Scientist: The target is a YwbE family protein: MTTEKITAIITHLKTKGLVMDGTKRKDIKSGQSVAIVLKQDQQSGLLTDGIVRDILTKSPSHPHGIKVRLMSGEVGRVKETY

The starting binder is a nanobody: AVQLQASGGGFVQPGGSLRLSCAASGFTDIFSQIGWFRQAPGKEREFVSYIRLIVDRPYYADSVKGRFTISRDNSKNTVYLQMNSLRAEDTATYYCAKYNRYVFSGESIYELYWGQGTQVTVSS

Structure prediction before any mutation:
């Protein structure tokens, strides 16, 4: 998927209110595009974009975001879902 | 080439306001986080605020929440920081920065670009 196509999809989702904050487990699935905050980036607040492999939080929700592992191996809490 | 040009710094009394601008050019990726860091003399550079270009979503350091507002003008590719209720502790050189980190399908990107700083001085 090209960068231009990704931009168009995300703009469409934002317009329709489909970009979510990642605090509810039901809104996150393996294979989904997300932005997570890594432990090392908590002070800077910078996000890492990637694809969910595993959903690590067992509870239905978490106020700081559902914890996931990306396909690339990074672990962090979801701040944006796409 | 990525170019980040910051402007709008100055001298202001405590409780005053300033608006910083960052004109950004030279990139096409959508996973940029563009915003502001600041550095006071003798201190390390610290995060202030950025906007996620992909979803147009602002983020703030706790120290500035409720006082600073970041925004973007897509037509001019410019990011603004409205700074209200300024305090002496906000005195610093403010730097515009572009930061990317993403990992998709075997692709891993990490980039950090800095603009030149603009001085903000809050003095009674």
């Amino acid at each position: 998927m090209t960068t231009e196509k990704i931009t168009a999809i995300i703009t469409h989702l934002k317009t329709k209110g489909l970009v979510m904050d990642g605090t509810k487990r039901k809104d996150i699935k393996s294979g989904q595009s997300v932005a997570i905050v890594l432990k090392q980036d908590q002070q800077s607040g910078l996000l890492t974009d990637g694809i969910v492999r595993d959903i690590l939080t067992k509870s239905p929700s978490h106020p700081h975001g559902i914890k996931v592992r990306l396909m690339s191996g990074e672990v962090g809490r979801v701040k944006e879902t796409y | 080439a990525v170019q980040l040009q910051a402007s709008g710094g100055g001298f202001v009394q405590p409780g005053g306001s300033l608006r910083l601008s960052c004109a950004a050019s030279g990139f096409t990726d959508i996973f940029s986080q563009i915003g502001w860091f600041r550095q006071a003399p003798g201190k390390e550079r610290e995060f202030v605020s950025y906007i996620r270009l992909i979803v147009d979503r602002p983020y703030y350091a706790d120290s500035v929440k409720g006082r600073f507002t970041i925004s973007r003008d897509n037509s001019k590719n410019t990011v603004y920081l409205q700074m209200n209720s300024l305090r002496a502790e906000d005195t610093a050189t403010y730097y515009c920065a572009k930061y990317n980190r993403y990992v998709f399908s075997g692709e891993s990107i990490y980039e950090l670009y800095w603009g030149q700083g603009t001085q903000v001085t809050v003095s009674s």

How does it sit on the target?

Colleague: Every structure and outcome here is a computational prediction, and none comes from an assay. Numbering is sequential along each chain, with no antibody scheme.

The binder's Gln33, Tyr50 and Tyr99 gather around the target loop from Gly45 to Leu47. In CDR2, Arg52 pairs with the target's acidic Asp49 and Glu80. CDR3 runs alongside a target strand, making backbone hydrogen bonds to Asp49, while CDR1 rests against the target's N-terminal region.

Scientist: The opening round is Arg52→Asn. Besides its salt bridges, the arginine lies against the target's Leu47 and hydrogen-bonds to Tyr82. What happens?

Colleague: Predicted affinity decreases, so the starting design remains the current lead. No reliable pose emerges, but a short, neutral asparagine probably cannot replace a positive charge spanning both carboxylates.

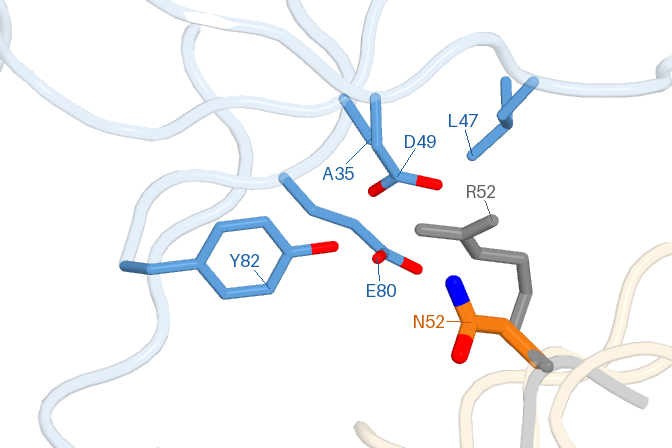
Arg52→Asn laid onto the earlier pose, with the old side chain gray, the new one orange, and target residues including Leu47, Asp49, Glu80 and Tyr82 blue. Throughout, dashed lines are the polar contacts of just the one model drawn; the description keeps to bonds found in a majority of the models.

Scientist: What about Arg52→His, at the same spot between the target's Asp49 and Glu80?

Colleague: That is also a predicted loss, with an uncertain pose. Histidine is shorter than arginine and mostly uncharged, so both replacements suggest that this site needs reach and positive charge.

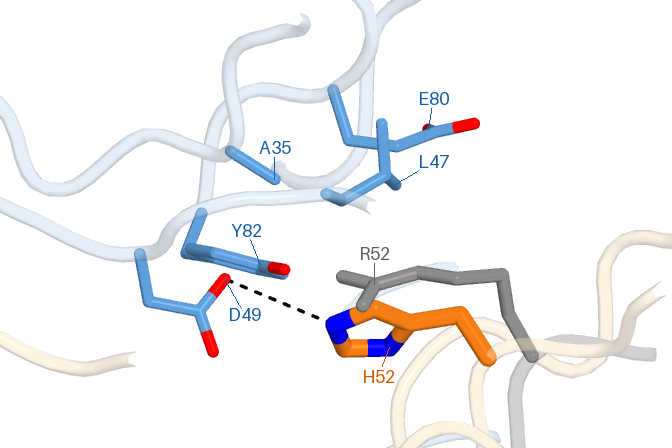
Arg52→His beside the target's Leu47, Asp49, Glu80 and Tyr82.

Scientist: In CDR3, Tyr99 leans on the target's Leu46. How does Tyr99→Thr fare?

Colleague: Predicted affinity is about the same, and tyrosine stays. Threonine still touches Leu46, though the binder's Gln33 no longer does, and framework Phe37 now meets the target's Ser44. The aromatic ring seems dispensable here.

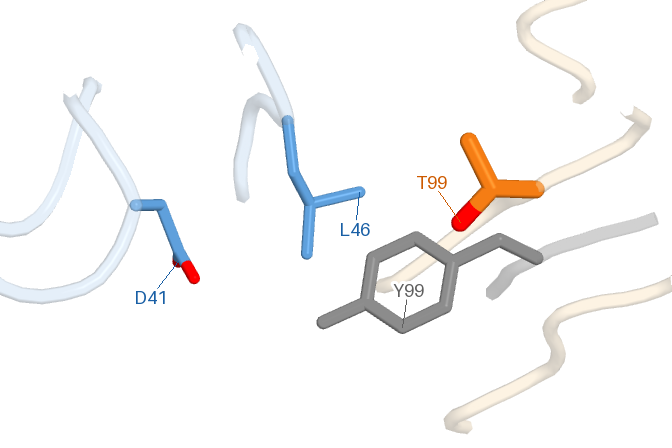
Tyr99→Thr near the target's Asp41 and Leu46.

Scientist: The next round combines Gln33→Asp, Tyr50→Asp and Tyr102→Arg. Gln33 and Tyr50 hydrogen-bond to the target backbone at Leu47 and Gly45, respectively, and Tyr102 touches Asp49.

Colleague: The combination is computed to be unfavorable and is dropped. Its placement is unclear, and no single mutation can be blamed. Plausibly, aspartates suit this loop poorly because they cannot donate hydrogen bonds and would put charge against its leucines.

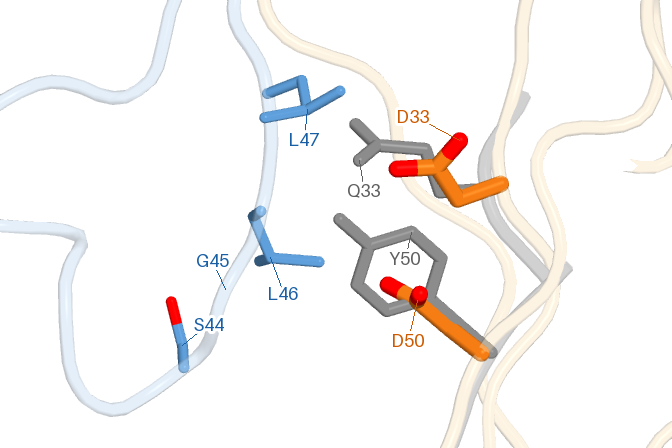
Tyr50→Asp and Gln33→Asp laid onto the earlier pose, with the target's Ser44 through Leu47.

Scientist: Now take Asp56→Glu, Tyr59→Asp and Phe104→Ile. Asp56 only grazes the target's Lys14, Tyr59 touches Leu47 and hydrogen-bonds to Glu80, and Phe104 covers the strand from Asp49 to Ile51.

Colleague: Together they are expected to reduce affinity. Without a dependable structure, I can only suggest that the new Asp59 repels the target's Glu80, or that isoleucine covers the strand less well than a flat ring.

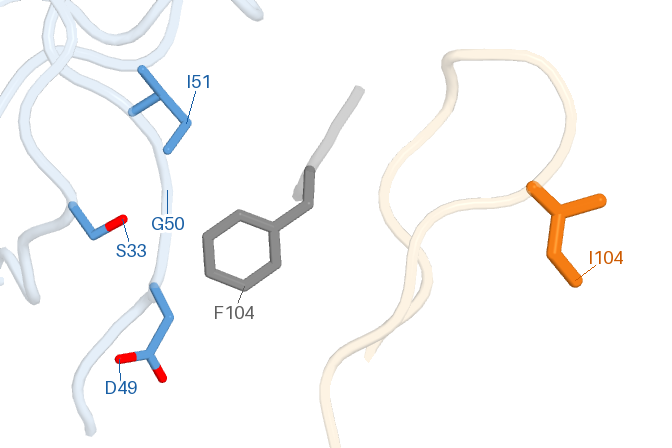
Phe104→Ile laid onto the earlier pose, with the target's Asp49, Gly50 and Ile51.

Scientist: Val55 in CDR2 nestles against the target's Val19 and Tyr82, and its backbone hydrogen-bonds to Lys14. What does Val55→Asp do?

Colleague: It lowers predicted affinity, so valine stays. The new contacts are unresolved, but a carboxylate would probably be costly on this partly nonpolar patch, close to the target's Glu80.

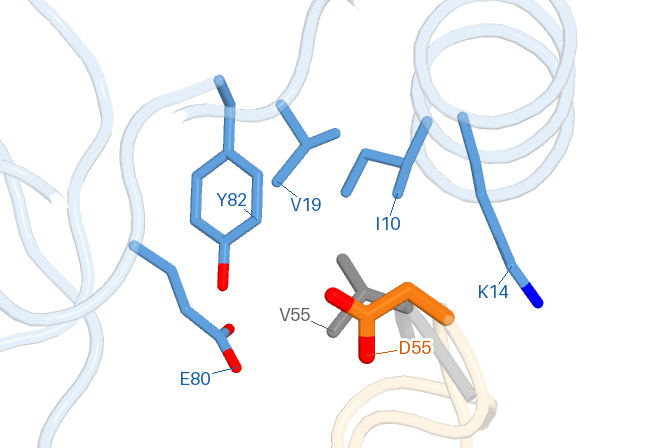
Val55→Asp laid onto the earlier pose, with the target's Lys14, Val19, Glu80 and Tyr82.

Scientist: And Asp56→Gly, Tyr99→Arg and Tyr102→Arg together? The aspartate brushes the target's Lys14, while the tyrosines touch Leu46 and Asp49, respectively.

Colleague: The result is a predicted loss, with no trustworthy pose. The mutations cannot be separated, but simply adding arginines near an acidic surface does not appear to be enough.

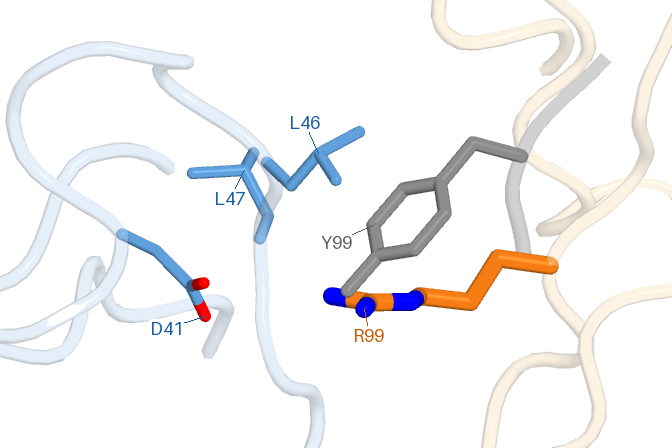
Tyr99→Arg near the target's Asp41, Leu46 and Leu47.

Scientist: Arg101 in CDR3 lies against the target's Thr48 and pairs backbone to backbone with Asp49. What comes of Arg101→Lys?

Colleague: Predicted affinity is essentially unchanged, so the starting design is still the current lead. Lysine's contacts are uncertain, but the result hints that arginine's guanidinium group contributes nothing special here.

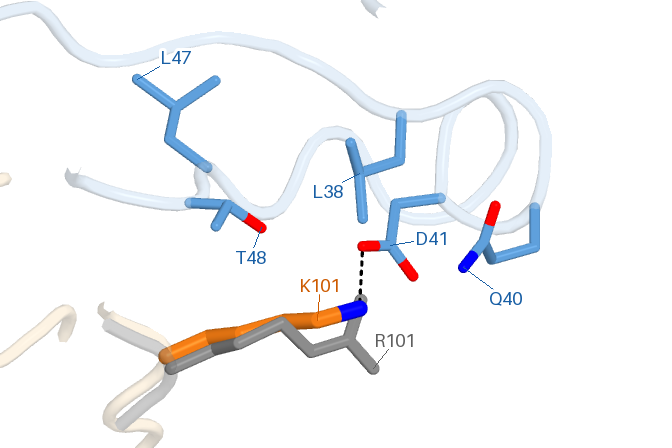
Arg101→Lys with the target's Leu38, Gln40, Asp41 and Thr48.

Scientist: And Arg101→His, against that same target Thr48?

Colleague: This is expected to enhance affinity, and the variant becomes the current lead. Histidine keeps the packing and the backbone pairing while adding a hydrogen bond to Thr48. Its compact ring probably holds a polar nitrogen where the long, flexible arginine and lysine do not.

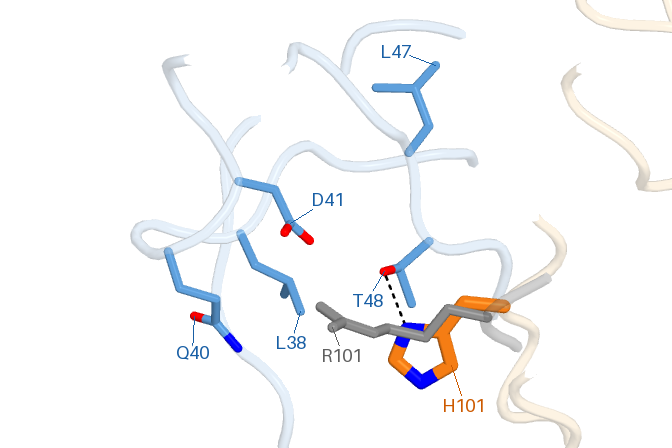
Arg101→His with the target's Leu38, Gln40, Asp41 and Thr48.

Scientist: With His101 in place, the next round is Phe104→Leu. The ring lies over the target's Asp49, Gly50 and Ile51.

Colleague: Predicted affinity is lower, and phenylalanine is retained. Leucine leaves that strand and only skims the target's Ser72. Having no side chain, Gly50 likely offers a flat surface that suits a ring better than a branched group.

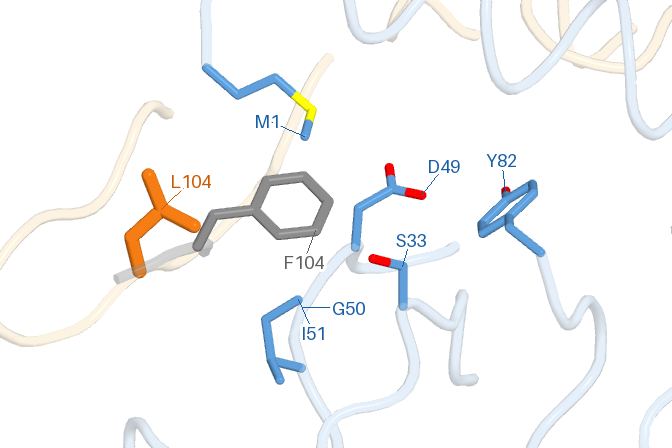
Phe104→Leu near the target's Asp49, Gly50 and Ile51.

Scientist: In the current lead, Phe31 of CDR1 touches the target's Asp49 and Tyr82. How does Phe31→Asn turn out?

Colleague: It is computed to be unfavorable. Asparagine hardly reaches Asp49, and the binder's Gln33 loses contact with the target's Leu46. A small polar group probably leaves the ring's space unfilled.

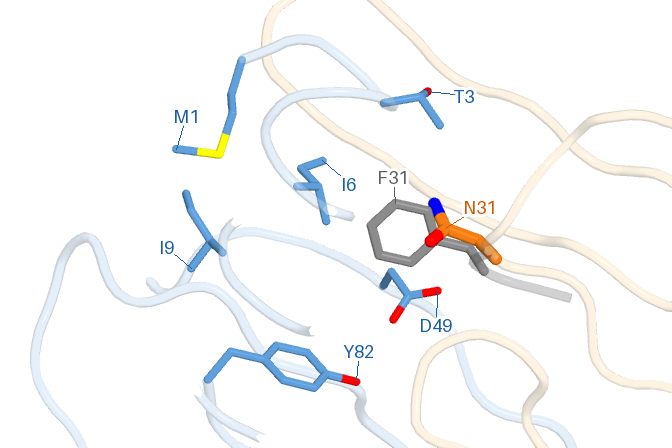
Phe31→Asn with the target's Ile6, Ile9, Asp49 and Tyr82.

Scientist: Suppose Phe31→Leu comes with Arg57→Thr and Tyr99→Gly. Phe31 has those same contacts, Arg57 lightly brushes the target's Met20, Lys79 and Glu80, and Tyr99 rests on Leu46.

Colleague: That brings a large predicted loss, and the binder cannot be placed with confidence. Removing both rings may strip away too much packing, and glycine may loosen CDR3, but each mutation's share is unknown.

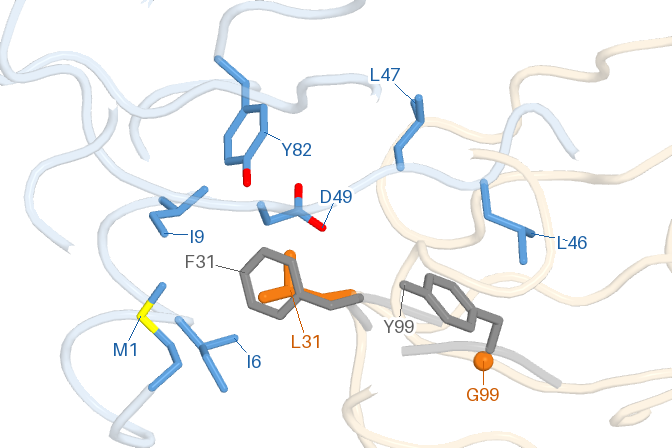
Phe31→Leu and Tyr99→Gly laid onto the earlier pose, with the target's Ile6, Leu46, Asp49 and Tyr82.

Scientist: Tyr102→Phe removes the hydroxyl from a CDR3 ring that touches the target's Asp49. Does it matter?

Colleague: Predicted affinity decreases, so tyrosine stays. Phenylalanine still touches Asp49, and elsewhere the binder's Gln33 slips off the target's Leu46. These contacts do not really explain the loss.

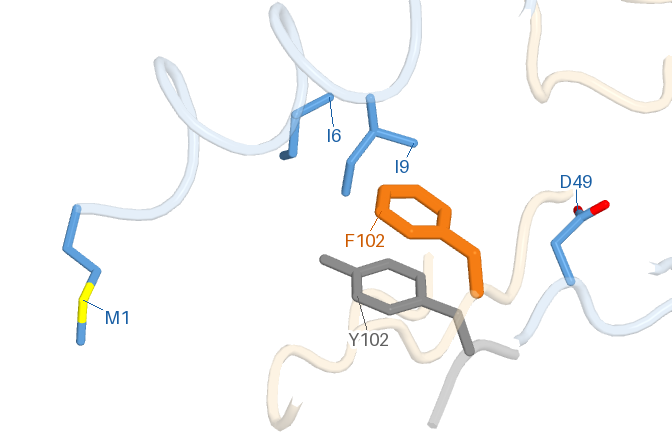
Tyr102→Phe near the target's Met1, Ile6, Ile9 and Asp49.

Scientist: Back in CDR2, Val55 now sits against just the target's Val19. What about Val55→Thr?

Colleague: It gives a predicted gain and joins His101 in the current lead. Threonine keeps the Val19 contact and both touches and hydrogen-bonds to the target's Glu80, against which the binder's Arg57 also settles. It apparently preserves valine's shape while offering the acid a donor, which aspartate cannot do.

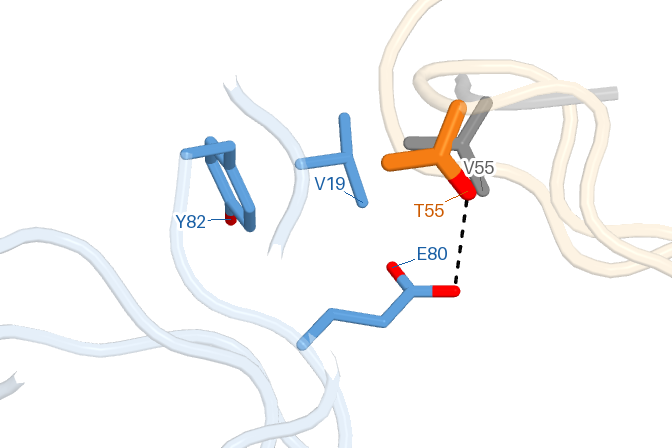
Val55→Thr with the target's Val19, Glu80 and Tyr82.

Scientist: The next round makes Asn100→Ser, Tyr110→Arg and Glu111→Asp in CDR3. None of the old residues touches the target consistently.

Colleague: Predicted affinity is higher, and all three are carried forward. Arg110 forms a salt bridge with the target's Asp41, while Ser100 and Asp111 make no lasting contact. The binder also engages the target's N-terminal helix, with Phe31 against Lys5 and Ile9 and the Ile54 backbone hydrogen-bonded to His12. The salt bridge is a plausible contributor, but this round does not isolate it.

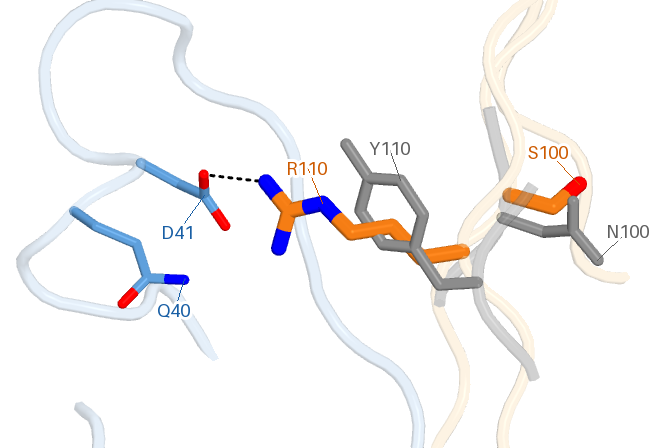
Tyr110→Arg and Asn100→Ser with the target's Gln40 and Asp41.

Scientist: What of Thr55→Ser, His101→Arg and Arg110→Tyr? Thr55 now touches the target's Val19 and Tyr82 and bonds to Glu80, His101 bonds to Thr48, and Arg110 pairs with Asp41.

Colleague: Predicted affinity decreases sharply, and the current lead stands. The pose shifts. Serine keeps the Glu80 hydrogen bond but loses the packing, Arg101 lacks the bond to Thr48, and Tyr110 gives up the salt bridge. The binder's Phe31 also leaves the target's Lys5 and Ile9. Several losses probably add up.

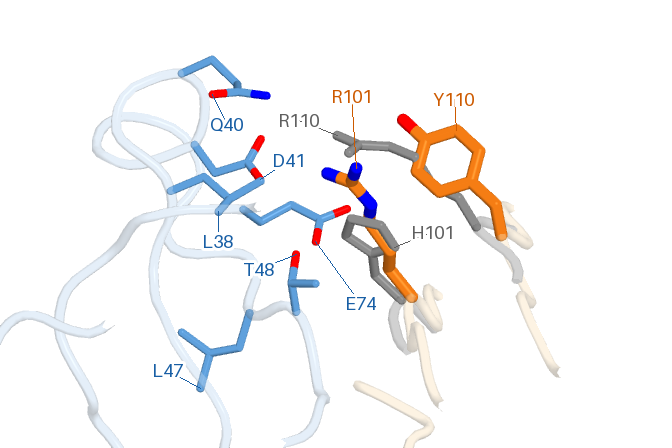
His101→Arg and Arg110→Tyr with the target's Gln40, Asp41 and Thr48.

Scientist: And Thr55→Val alone, replacing the side chain that meets the target's Val19, Glu80 and Tyr82?

Colleague: The reversal is expected to reduce affinity, so threonine stays. Valine touches only Val19, and the binder's Ile54 loses its backbone bond to the target's His12. The comparison now agrees in both directions, which supports a role for the hydroxyl.

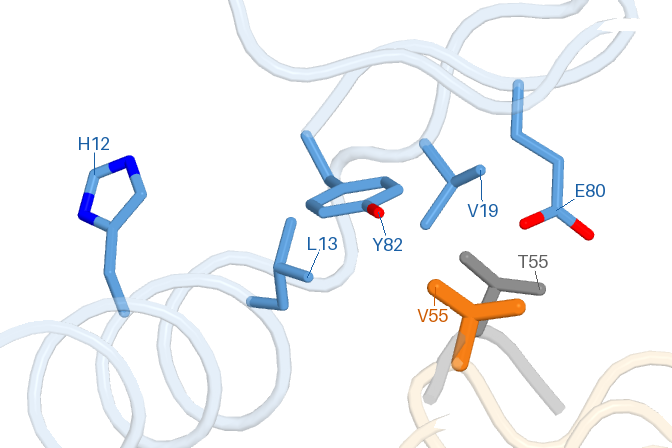
Thr55→Val near the target's His12, Val19, Glu80 and Tyr82.

Scientist: Consider Ile54→Leu, Tyr99→Ile and His101→Arg. Ile54 touches the target's His12 and Tyr82, Tyr99 meets Leu46, and His101 hydrogen-bonds to Thr48.

Colleague: The set is computed to be unfavorable and is not kept. Leu54 trades His12 for the target's Ile9 and Leu13, and Ile99 still meets Leu46. Arg101 leaves Thr48 for a salt bridge with Asp41. That new pair may not repay the lost hydrogen bonds, though no single cause can be assigned.

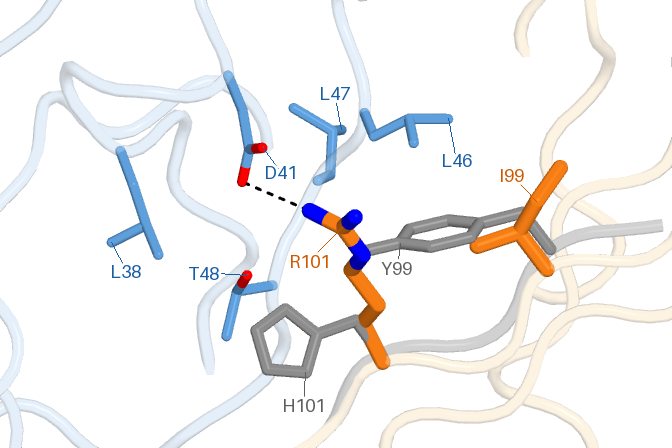
His101→Arg and Tyr99→Ile with the target's Asp41, Leu46 and Thr48.

Scientist: Which design comes out best overall?

Colleague: The one carrying Val55→Thr, Asn100→Ser, Arg101→His, Tyr110→Arg and Glu111→Asp. Its predicted affinity is far higher than the starting design's, although confidence in the modelled interface is only moderate.

Its sequence is: AVQLQASGGGFVQPGGSLRLSCAASGFTDIFSQIGWFRQAPGKEREFVSYIRLITDRPYYADSVKGRFTISRDNSKNTVYLQMNSLRAEDTATYYCAKYSHYVFSGESIRDLYWGQGTQVTVSS

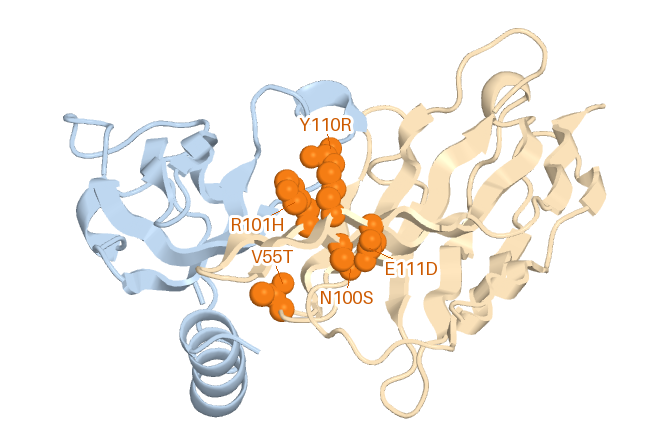
The whole final complex, with the target pale blue, the binder pale orange and the side chains that differ from the start as orange spheres.

Scientist: So what does this target want from a binder?

Colleague: The predictions favor well-placed partners for its acidic and polar groups. On the binder, that means a long, positive arginine at 52 to bridge the target's Asp49 and Glu80, a threonine at 55 that both packs and donates a hydrogen bond to Glu80, and a histidine at 101 that bonds to Thr48 while the CDR3 backbone pairs with Asp49. Arginine at 110, facing the target's Asp41, looks useful too, although its support comes only from combined mutations.

They also favor keeping the binder's aromatic Phe31, Tyr102 and Phe104, which lie between the target's N-terminal helix and the strand around Asp49. Gln33, Tyr50 and Tyr59 supply hydrogen bonds and packing around the target's leucine-bearing loop and seem worth keeping, though none is changed alone. Position 99 tolerates threonine.

What the predictions discourage is shortening Arg52, putting aspartate beside the target's Glu80 or its leucines, and trading the phenylalanines for smaller side chains. Even a conservative swap deserves care, since removing the hydroxyl from Tyr102, or replacing it with a methyl at Thr55, is a predicted loss.